How does an antibody grip a helical surface crowded with lysines and arginines? Their charged tips need partners when they leave water, while their long hydrocarbon stems suit nonpolar neighbours. This site on a glutaredoxin domain-containing protein from Plasmodiophora brassicae poses both problems at once. All structures and binding changes described here are computed by a model, not measured.

The target sequence is: MGSSSSKVQLTPEQVTDQYIKSAFIVMFSRTWCLYCKRLKKLLRQLNVDVAIIEVNKHENGSAIMNVLPSISGCQTTPQLFVGGQFVGGSDDVHRLHAEGKFLPLIEERRSSWNK

The starting antibody Fv is: VH: EVKLVESGGGLVKPGGSLKLSCAASGFTFSKYDMSWVRQTADKRLEWVASIIPDGSPYYSGSVKGRFTISRDIARNILYLQMSSLRSEDTAMYYCAREGDLDDQLEHWGQGTLVTVSS VL: DVVVTQTPLSLPVSLGDQASISCRSSEVLSSSSGISFLEWYLQKPGQSPKLLIYKASNRFPGVPDRFSGSGSGTDFTLKISRVEAEDLGVYYCFDDSRETYKFGGGTKLEIK

In silico complex, binder last:
């Protein structure tokens, strides 16, 4: 069953991975999501630059949200990725920050990203 | 000192429109999340809408599609454009400033009354 | 849908009494870090609401220490150790945690 030439298509997972890696820090968000609002506030306070993908406004948003659980294990928004790797939702990031681990995680991954 | 002053309330018929204003002073307006909260005659409080520094709006389900939150940063004014008004929108509308770190409503204005009645 | 319920709806007291007001949520409000994003507000007669307690137990600057908040999970309590006349009004809890911004229905603290 050799795949003929329609075969150059990316899978939904591959497309979603491209969005995840489109910037050093990517947040999948919904414009009506109050957890997303709260995480944006924390990132603003910490002066952390983030590329935000509002999946409810994005042309590929439904496809992205169908795939994200298989990548992150999480079905909700927000979902924060740093250096192409899942960090968590709002609660997880707030916990890491409270433990003093969030900014060090960013800097560790930045070194690998910029290579 | 943080000061928030609402205006623009009044009597309007069902299906009508009204635009509320909130004049803000005593803080850097563009740096804070701002909210509208309403209080009905039975004293219940309901969050209505918020806007954050990048201009993104957030709405309660009860007003989504009918209300628009916006702001004029140069004049330090928060707005609430209300459309397709219903009798259940009758309330005292408060402007509030959120906290730096959290979504608690740290400062409130005095409110402006909106009455939707025929 | 998260439902936030306050009890009692009315709390008649004598000055100097301890008062206790309950806020219960249909879903757990605490984050995985144990932080509960629940606030308490007081609306005195003729005034707008004012913040008393944030994150369940932290007093906002200027709030007297006779006010204390506690609780986690689904159950939260505001206590006033010795009620003063200036404490009268309607108390609201406010859930600004998960995917909801919900006020409780209010508790009126009043003199018998």
């Amino acid at each position: 069953m050799g795949s003929s030439s329609s075969k150059v298509q990316l899978t939904p997972e591959q497309v979603t991975d491209q969005y995840i890696k489109s910037a050093f820090i990517v947040m999948f968000s919904r414009t009506w999501c109050l957890y997303c609002k709260r995480l944006k506030k924390l990132l603003r306070q910490l002066n952390v630059d983030v590329a935000i993908i509002e999946v409810n406004k994005h042309e590929n948003g439904s496809a992205i949200m169908n795939v994200l659980p298989s990548i992150s294990g999480c079905q909700t928004t927000p979902q924060l990725f740093v250096g192409g790797q899942f960090v968590g939702g709002s609660d997880d990031v707030h916990r890491l920050h409270a433990e003093g681990k969030f900014l060090p995680l960013i800097e560790e991954r930045r070194s690998s990203w910029n290579k | 000192e943080v000061k928030l002053v609402e205006s623009g309330g009044g009597l309007v018929k069902p299906g009508g429109s009204l635009k509320l204003s909130c004049a803000a002073s005593g803080f850097t307006f563009s740096k804070y999340d701002m909210s509208w909260v309403r209080q009905t005659a039975d004293k219940r409080l309901e969050w209505v809408a918020s806007i954050i520094p990048d201009g993104s709006p957030y709405y309660s389900g009860s007003v989504k599609g009918r209300f628009t939150i916006s702001r004029d940063i140069a004049r330090n004014i928060l707005y609430l454009q209300m459309s397709s008004l219903r009798s259940e929108d009758t309330a005292m509308y408060y402007c509030a400033r959120e906290g730096d770190l959290d979504d608690q409503l740290e400062h409130w204005g005095q409110g402006t009354l909106v009455t939707v009645s025929s | 849908d998260v439902v936030v319920t306050q009890t009692p709806l009315s709390l008649p007291v004598s000055l100097g009494d301890q008062a206790s007001i309950s806020c219960r949520s249909s879903e757990v409000l605490s984050s995985s870090s144990g932080i509960s994003f629940l606030e308490w507000y007081l609306q005195k007669p003729g005034q707008s609401p004012k913040l008393l307690i944030y994150k369940a137990s932290n007093r906002f600057p200027g709030v007297p220490d006779r006010f204390s908040g506690s609780g986690s999970g689904t159950d939260f309590t505001l206590k006033i150790s010795r009620v003063e006349a200036e404490d009268l009004g309607v108390y609201y809890c406010f859930d600004d945690s998960r995917e909801t911004y919900k006020f409780g229905g209010g508790t009126k603290l009043e003199i018998k």

HC and LC mark the antibody's heavy and light chains, and numbering is sequential along each chain. At the start, HC D33, E98 and D103 form salt bridges within the target's basic cluster of K37, R38, K41 and R44. HC W47, HC Y58 and LC Y101 surround target L34, while the first LC loop reaches target R95.

The first candidate, HC G99L/D103T with LC S33T, is predicted to diminish binding relative to the starting baseline. HC T103 gives up aspartate's salt bridges to target K37, R38 and K41 for a backbone hydrogen bond to K41. HC L99 loses glycine's backbone bond to that lysine, and HC D33 also lets go of it. LC T33 rests against target R95, but the lost polar contacts plausibly outweigh this gain.

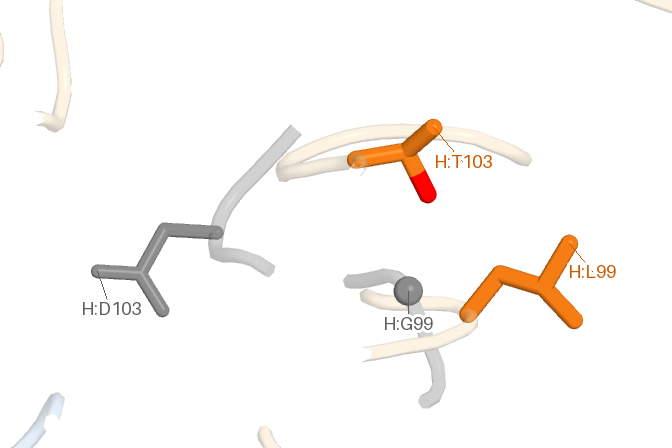
HC D103T and G99L appear with no target residue near enough to draw; close-ups show old side chains in gray, new ones in orange and target residues in blue. In every panel, a dashed line is a polar contact in that particular model; the discussion ignores those that don't recur across predictions.

HC D33N is predicted to be very harmful. The aspartate bridges to target K37, K41 and R44, and asparagine offers a similar shape without the charge. The model cannot place this antibody reliably, so its new contacts are unknown, but lost charge pairing is the likely cause.

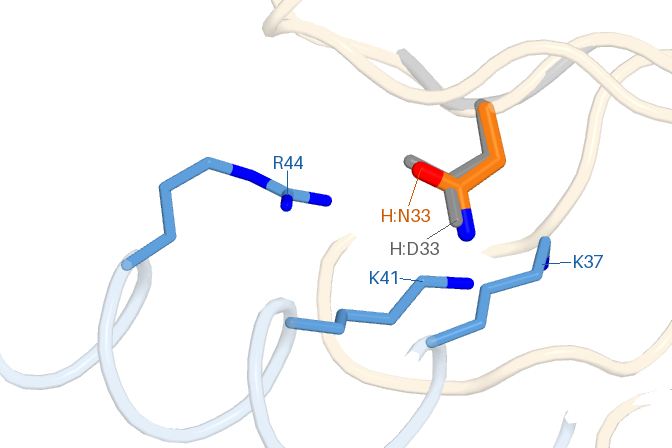
HC D33N is overlaid on the baseline pose beside target K37, K41 and R44.

Combining HC I52W/P53T/D103P is predicted to diminish binding sharply. In the baseline, HC I52 lies against target K37 and K40, HC P53 against target R44, and HC D103 pairs with the basic cluster. No trustworthy complex emerges, and added bulk, altered loop shape and lost charge could each be responsible.

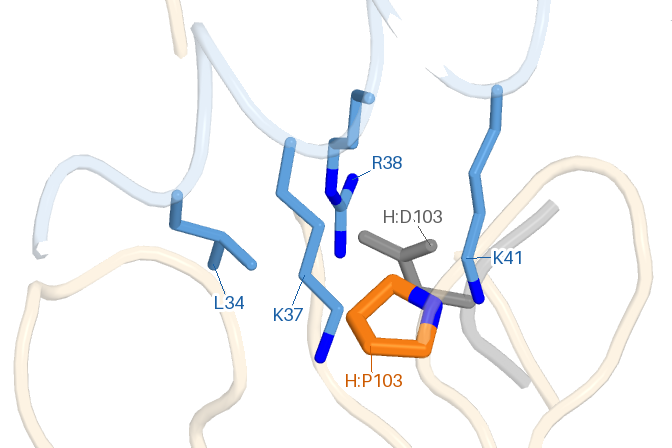
HC D103P is shown with target L34, K37, R38 and K41.

HC D100E is predicted to be harmless, though no improvement. Either acid only grazes target K41, so the extra length apparently finds no partner. The starting design remains the baseline.

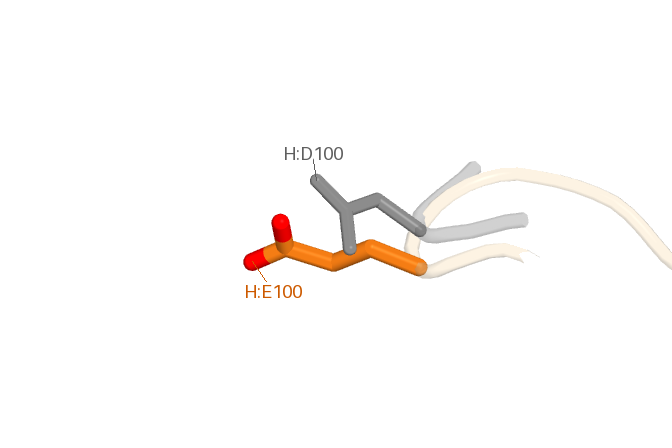
HC D100E is shown with no target residue within drawing range.

With HC D33P, the prediction is for greatly diminished binding, and the pose is uncertain. Proline cannot make aspartate's salt bridges to target K37, K41 and R44. It may also distort the loop, but missing charge is the simpler explanation because it covers asparagine too.

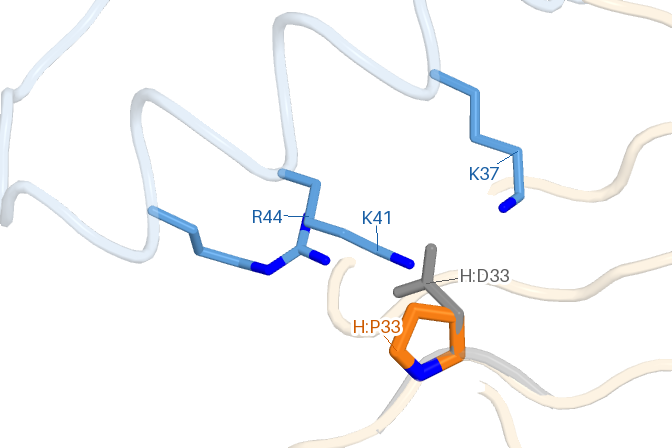
HC D33P is laid onto the baseline pose near target K37, K41 and R44.

LC F37Y is predicted to boost binding and joins the baseline. Both rings lie against target R38, and aromatic faces generally suit arginine's flat, charged end. The added hydroxyl makes no identified hydrogen bond, so the contacts leave the gain unexplained.

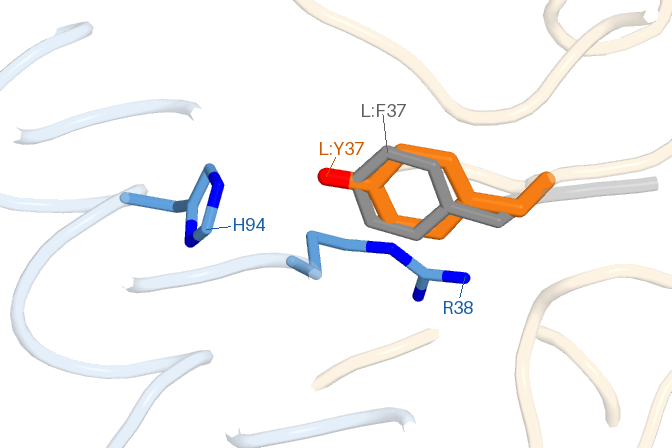
LC F37Y is shown with target R38 and H94.

LC Y101F, in the third LC loop, is predicted to be harmful. Phenylalanine still covers target L34 but lacks tyrosine's hydrogen bond to target K37. A new salt bridge from HC D54 to target K40, and contact between LC E99 and target L34, apparently fail to compensate.

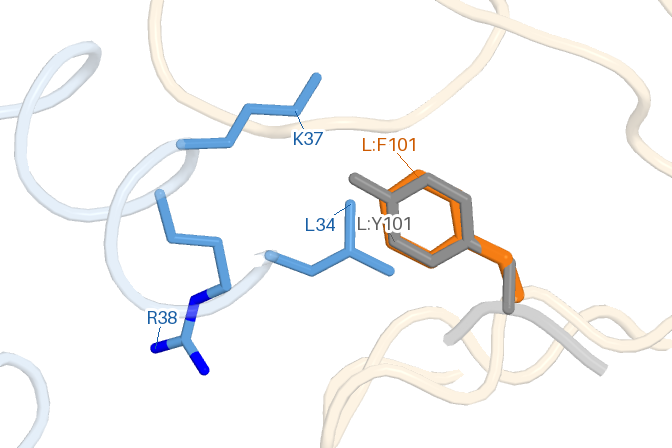
LC Y101F appears beside target L34, K37 and R38.

At the same position, LC Y101K is predicted to diminish binding. Lysine keeps contact with target L34 but brings positive charge close to target K37 and R38, although LC D96 gains a salt bridge to the latter. Both replacements lose the hydrogen bond, suggesting that tyrosine's neutral, polar tip suits this spot. The baseline keeps it.

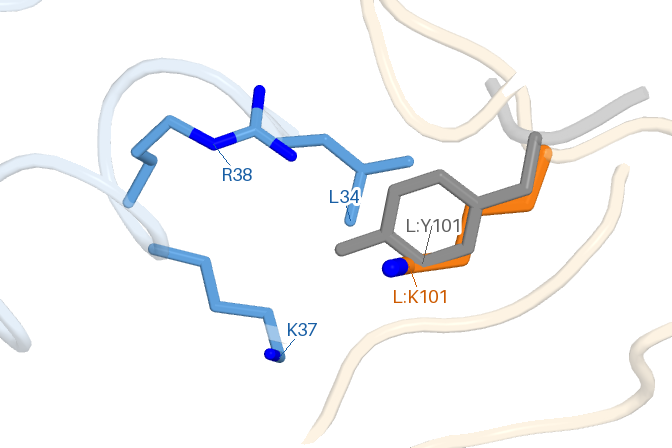
LC Y101K appears beside target L34, K37 and R38.

LC S33Y is predicted to be helpful and is carried forward. Serine scarcely reaches target D91 and R95, whereas tyrosine lies across D91, H94 and R95. Neighbouring LC S32 gains a hydrogen bond to target D91, and LC D96 a salt bridge to target R38. The larger ring probably fills space that serine leaves open along this helix.

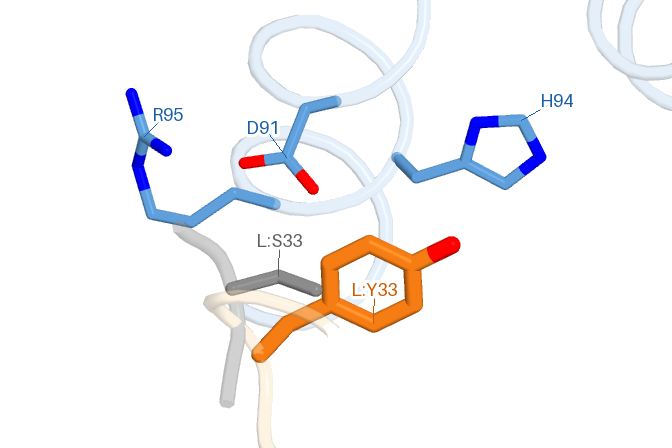
LC S33Y is shown with target D91, H94 and R95.

Together, HC D100E/D103Y and LC R98L are predicted to boost binding, and all enter the baseline. HC Y103 trades aspartate's salt bridges for packing against target R38 and K41, plus hydrogen bonds to the R38 backbone and target H94. Meanwhile, HC D33 loses its hold on target K41. HC position 100 and LC position 98 stay at the fringe. The contacts change most at HC 103, but that alone does not assign it the credit.

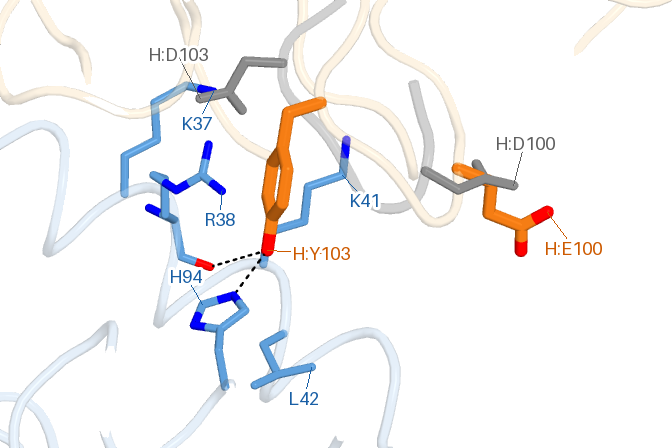
HC D103Y and D100E are shown with target K37, R38, K41, L42 and H94.

The reversion LC L98R is predicted to be neutral. Leucine and arginine both merely brush target L34 and Y35, so this position probably contributes little to the preceding gain. Leucine stays in the baseline.

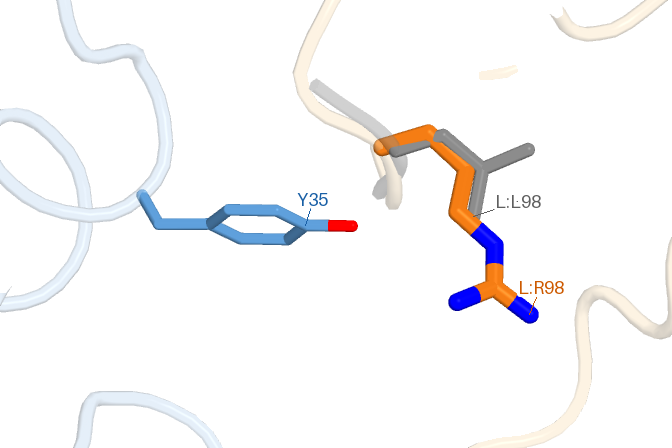
LC L98R is shown near target Y35.

A large loss of binding is predicted for HC D33A/D102E/Y103R. Alanine removes the acid that pairs with target K37 and R44, while arginine puts positive charge where tyrosine meets target R38 and K41. HC D102 makes a backbone hydrogen bond to target K41, which glutamate could in principle keep. Charge mismatch is a reasonable inference, though there is no dependable structure to check it against.

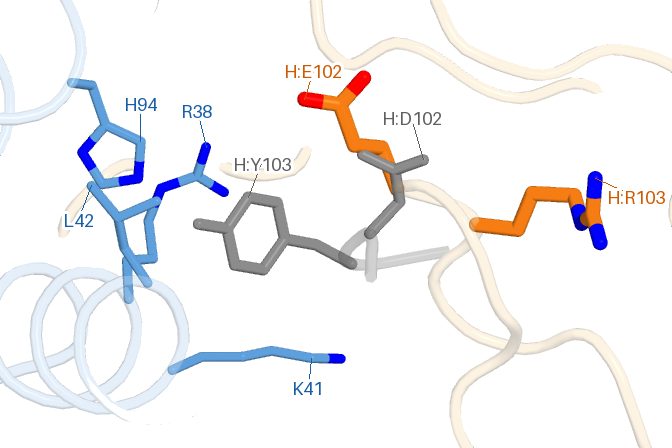
HC Y103R and D102E are overlaid on the baseline pose with target R38, K41, L42 and H94.

The candidate carrying HC D33Y/G99T and LC D96H is predicted to be severely harmful. It removes the HC acid facing target K37 and R44 and the LC acid facing target R38. It also adds a branched side chain where glycine's backbone bonds to target K41. The model settles on no reliable arrangement, and these effects cannot be separated.

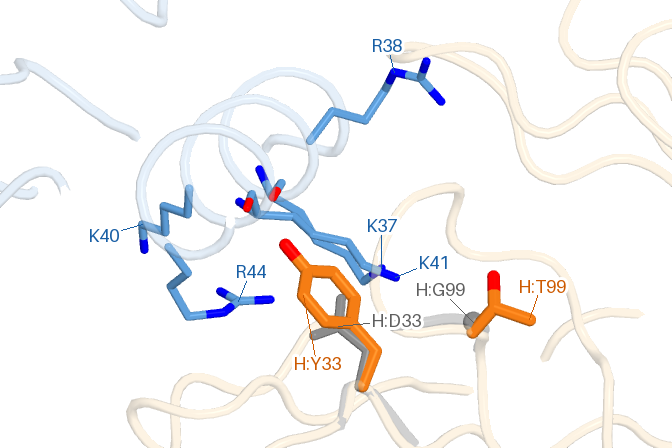
HC D33Y and G99T are laid onto the baseline pose with target K37, R38, K40, K41 and R44.

HC I52Y/Y103W with LC E99V is predicted to diminish binding greatly. The HC edits enlarge side chains already touching the basic helix and remove the hydroxyl that can bond to target H94. The LC edit replaces a glutamate lying against target Y35. Crowding is plausible, but the pose is too uncertain to show it.

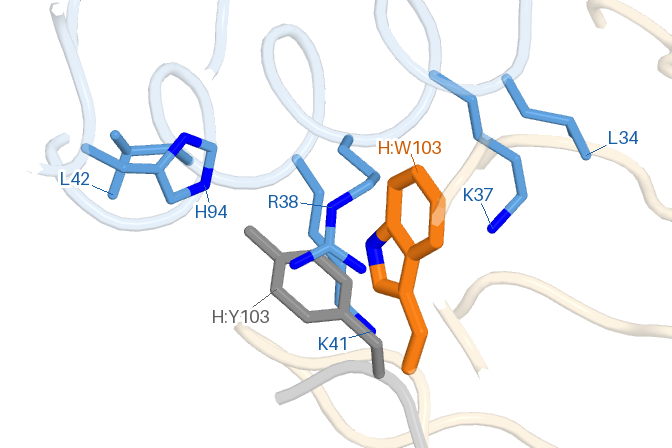
HC Y103W is overlaid on the baseline pose with target L34, K37, R38, K41, L42 and H94.

Restoring aspartate with HC Y103D is predicted to be harmless, leaving the baseline unchanged. Tyrosine's packing and hydrogen bonds give way to salt bridges with target K37, R38 and K41, and HC D33 regains target K41. These seem to be comparable ways of meeting the same surface. No edit in the HC D100E/D103Y and LC R98L combination shows a clear effect when tested alone, so its gain remains unassigned.

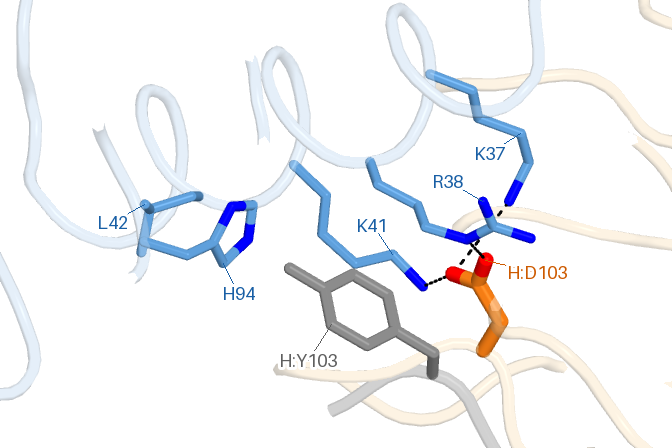
HC Y103D is shown with target K37, R38, K41, L42 and H94.

The best design carries HC D100E/D103Y and LC S33Y/F37Y/R98L, which together are predicted to boost binding greatly over the start, with a confidently modelled interface.

Its sequence is: VH: EVKLVESGGGLVKPGGSLKLSCAASGFTFSKYDMSWVRQTADKRLEWVASIIPDGSPYYSGSVKGRFTISRDIARNILYLQMSSLRSEDTAMYYCAREGELDYQLEHWGQGTLVTVSS VL: DVVVTQTPLSLPVSLGDQASISCRSSEVLSSSYGISYLEWYLQKPGQSPKLLIYKASNRFPGVPDRFSGSGSGTDFTLKISRVEAEDLGVYYCFDDSLETYKFGGGTKLEIK

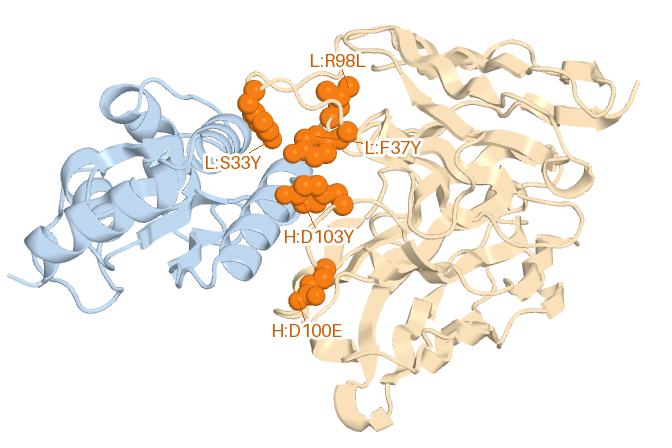
The whole final complex shows the target in pale blue and the antibody in pale orange, with side chains that differ from the start as orange spheres.

For this target, the predictions favor acids facing the basic helix, with aromatic rings around them. The clearest case for charge is HC D33, where even asparagine is predicted to be very harmful. HC E98 and LC D96 supply further salt bridges, though neither is tested alone, and HC 103 accepts either aspartate or tyrosine. Tyrosine is favored at LC 33 against target D91, H94 and R95, at LC 37 against target R38, and at LC 101 beside target L34 and K37. The predictions argue against neutralizing HC D33, removing the LC Y101 hydroxyl or bringing positive charge near the basic cluster. More tentatively, since the evidence comes from combined edits, they also disfavor extra bulk at HC I52 and HC G99.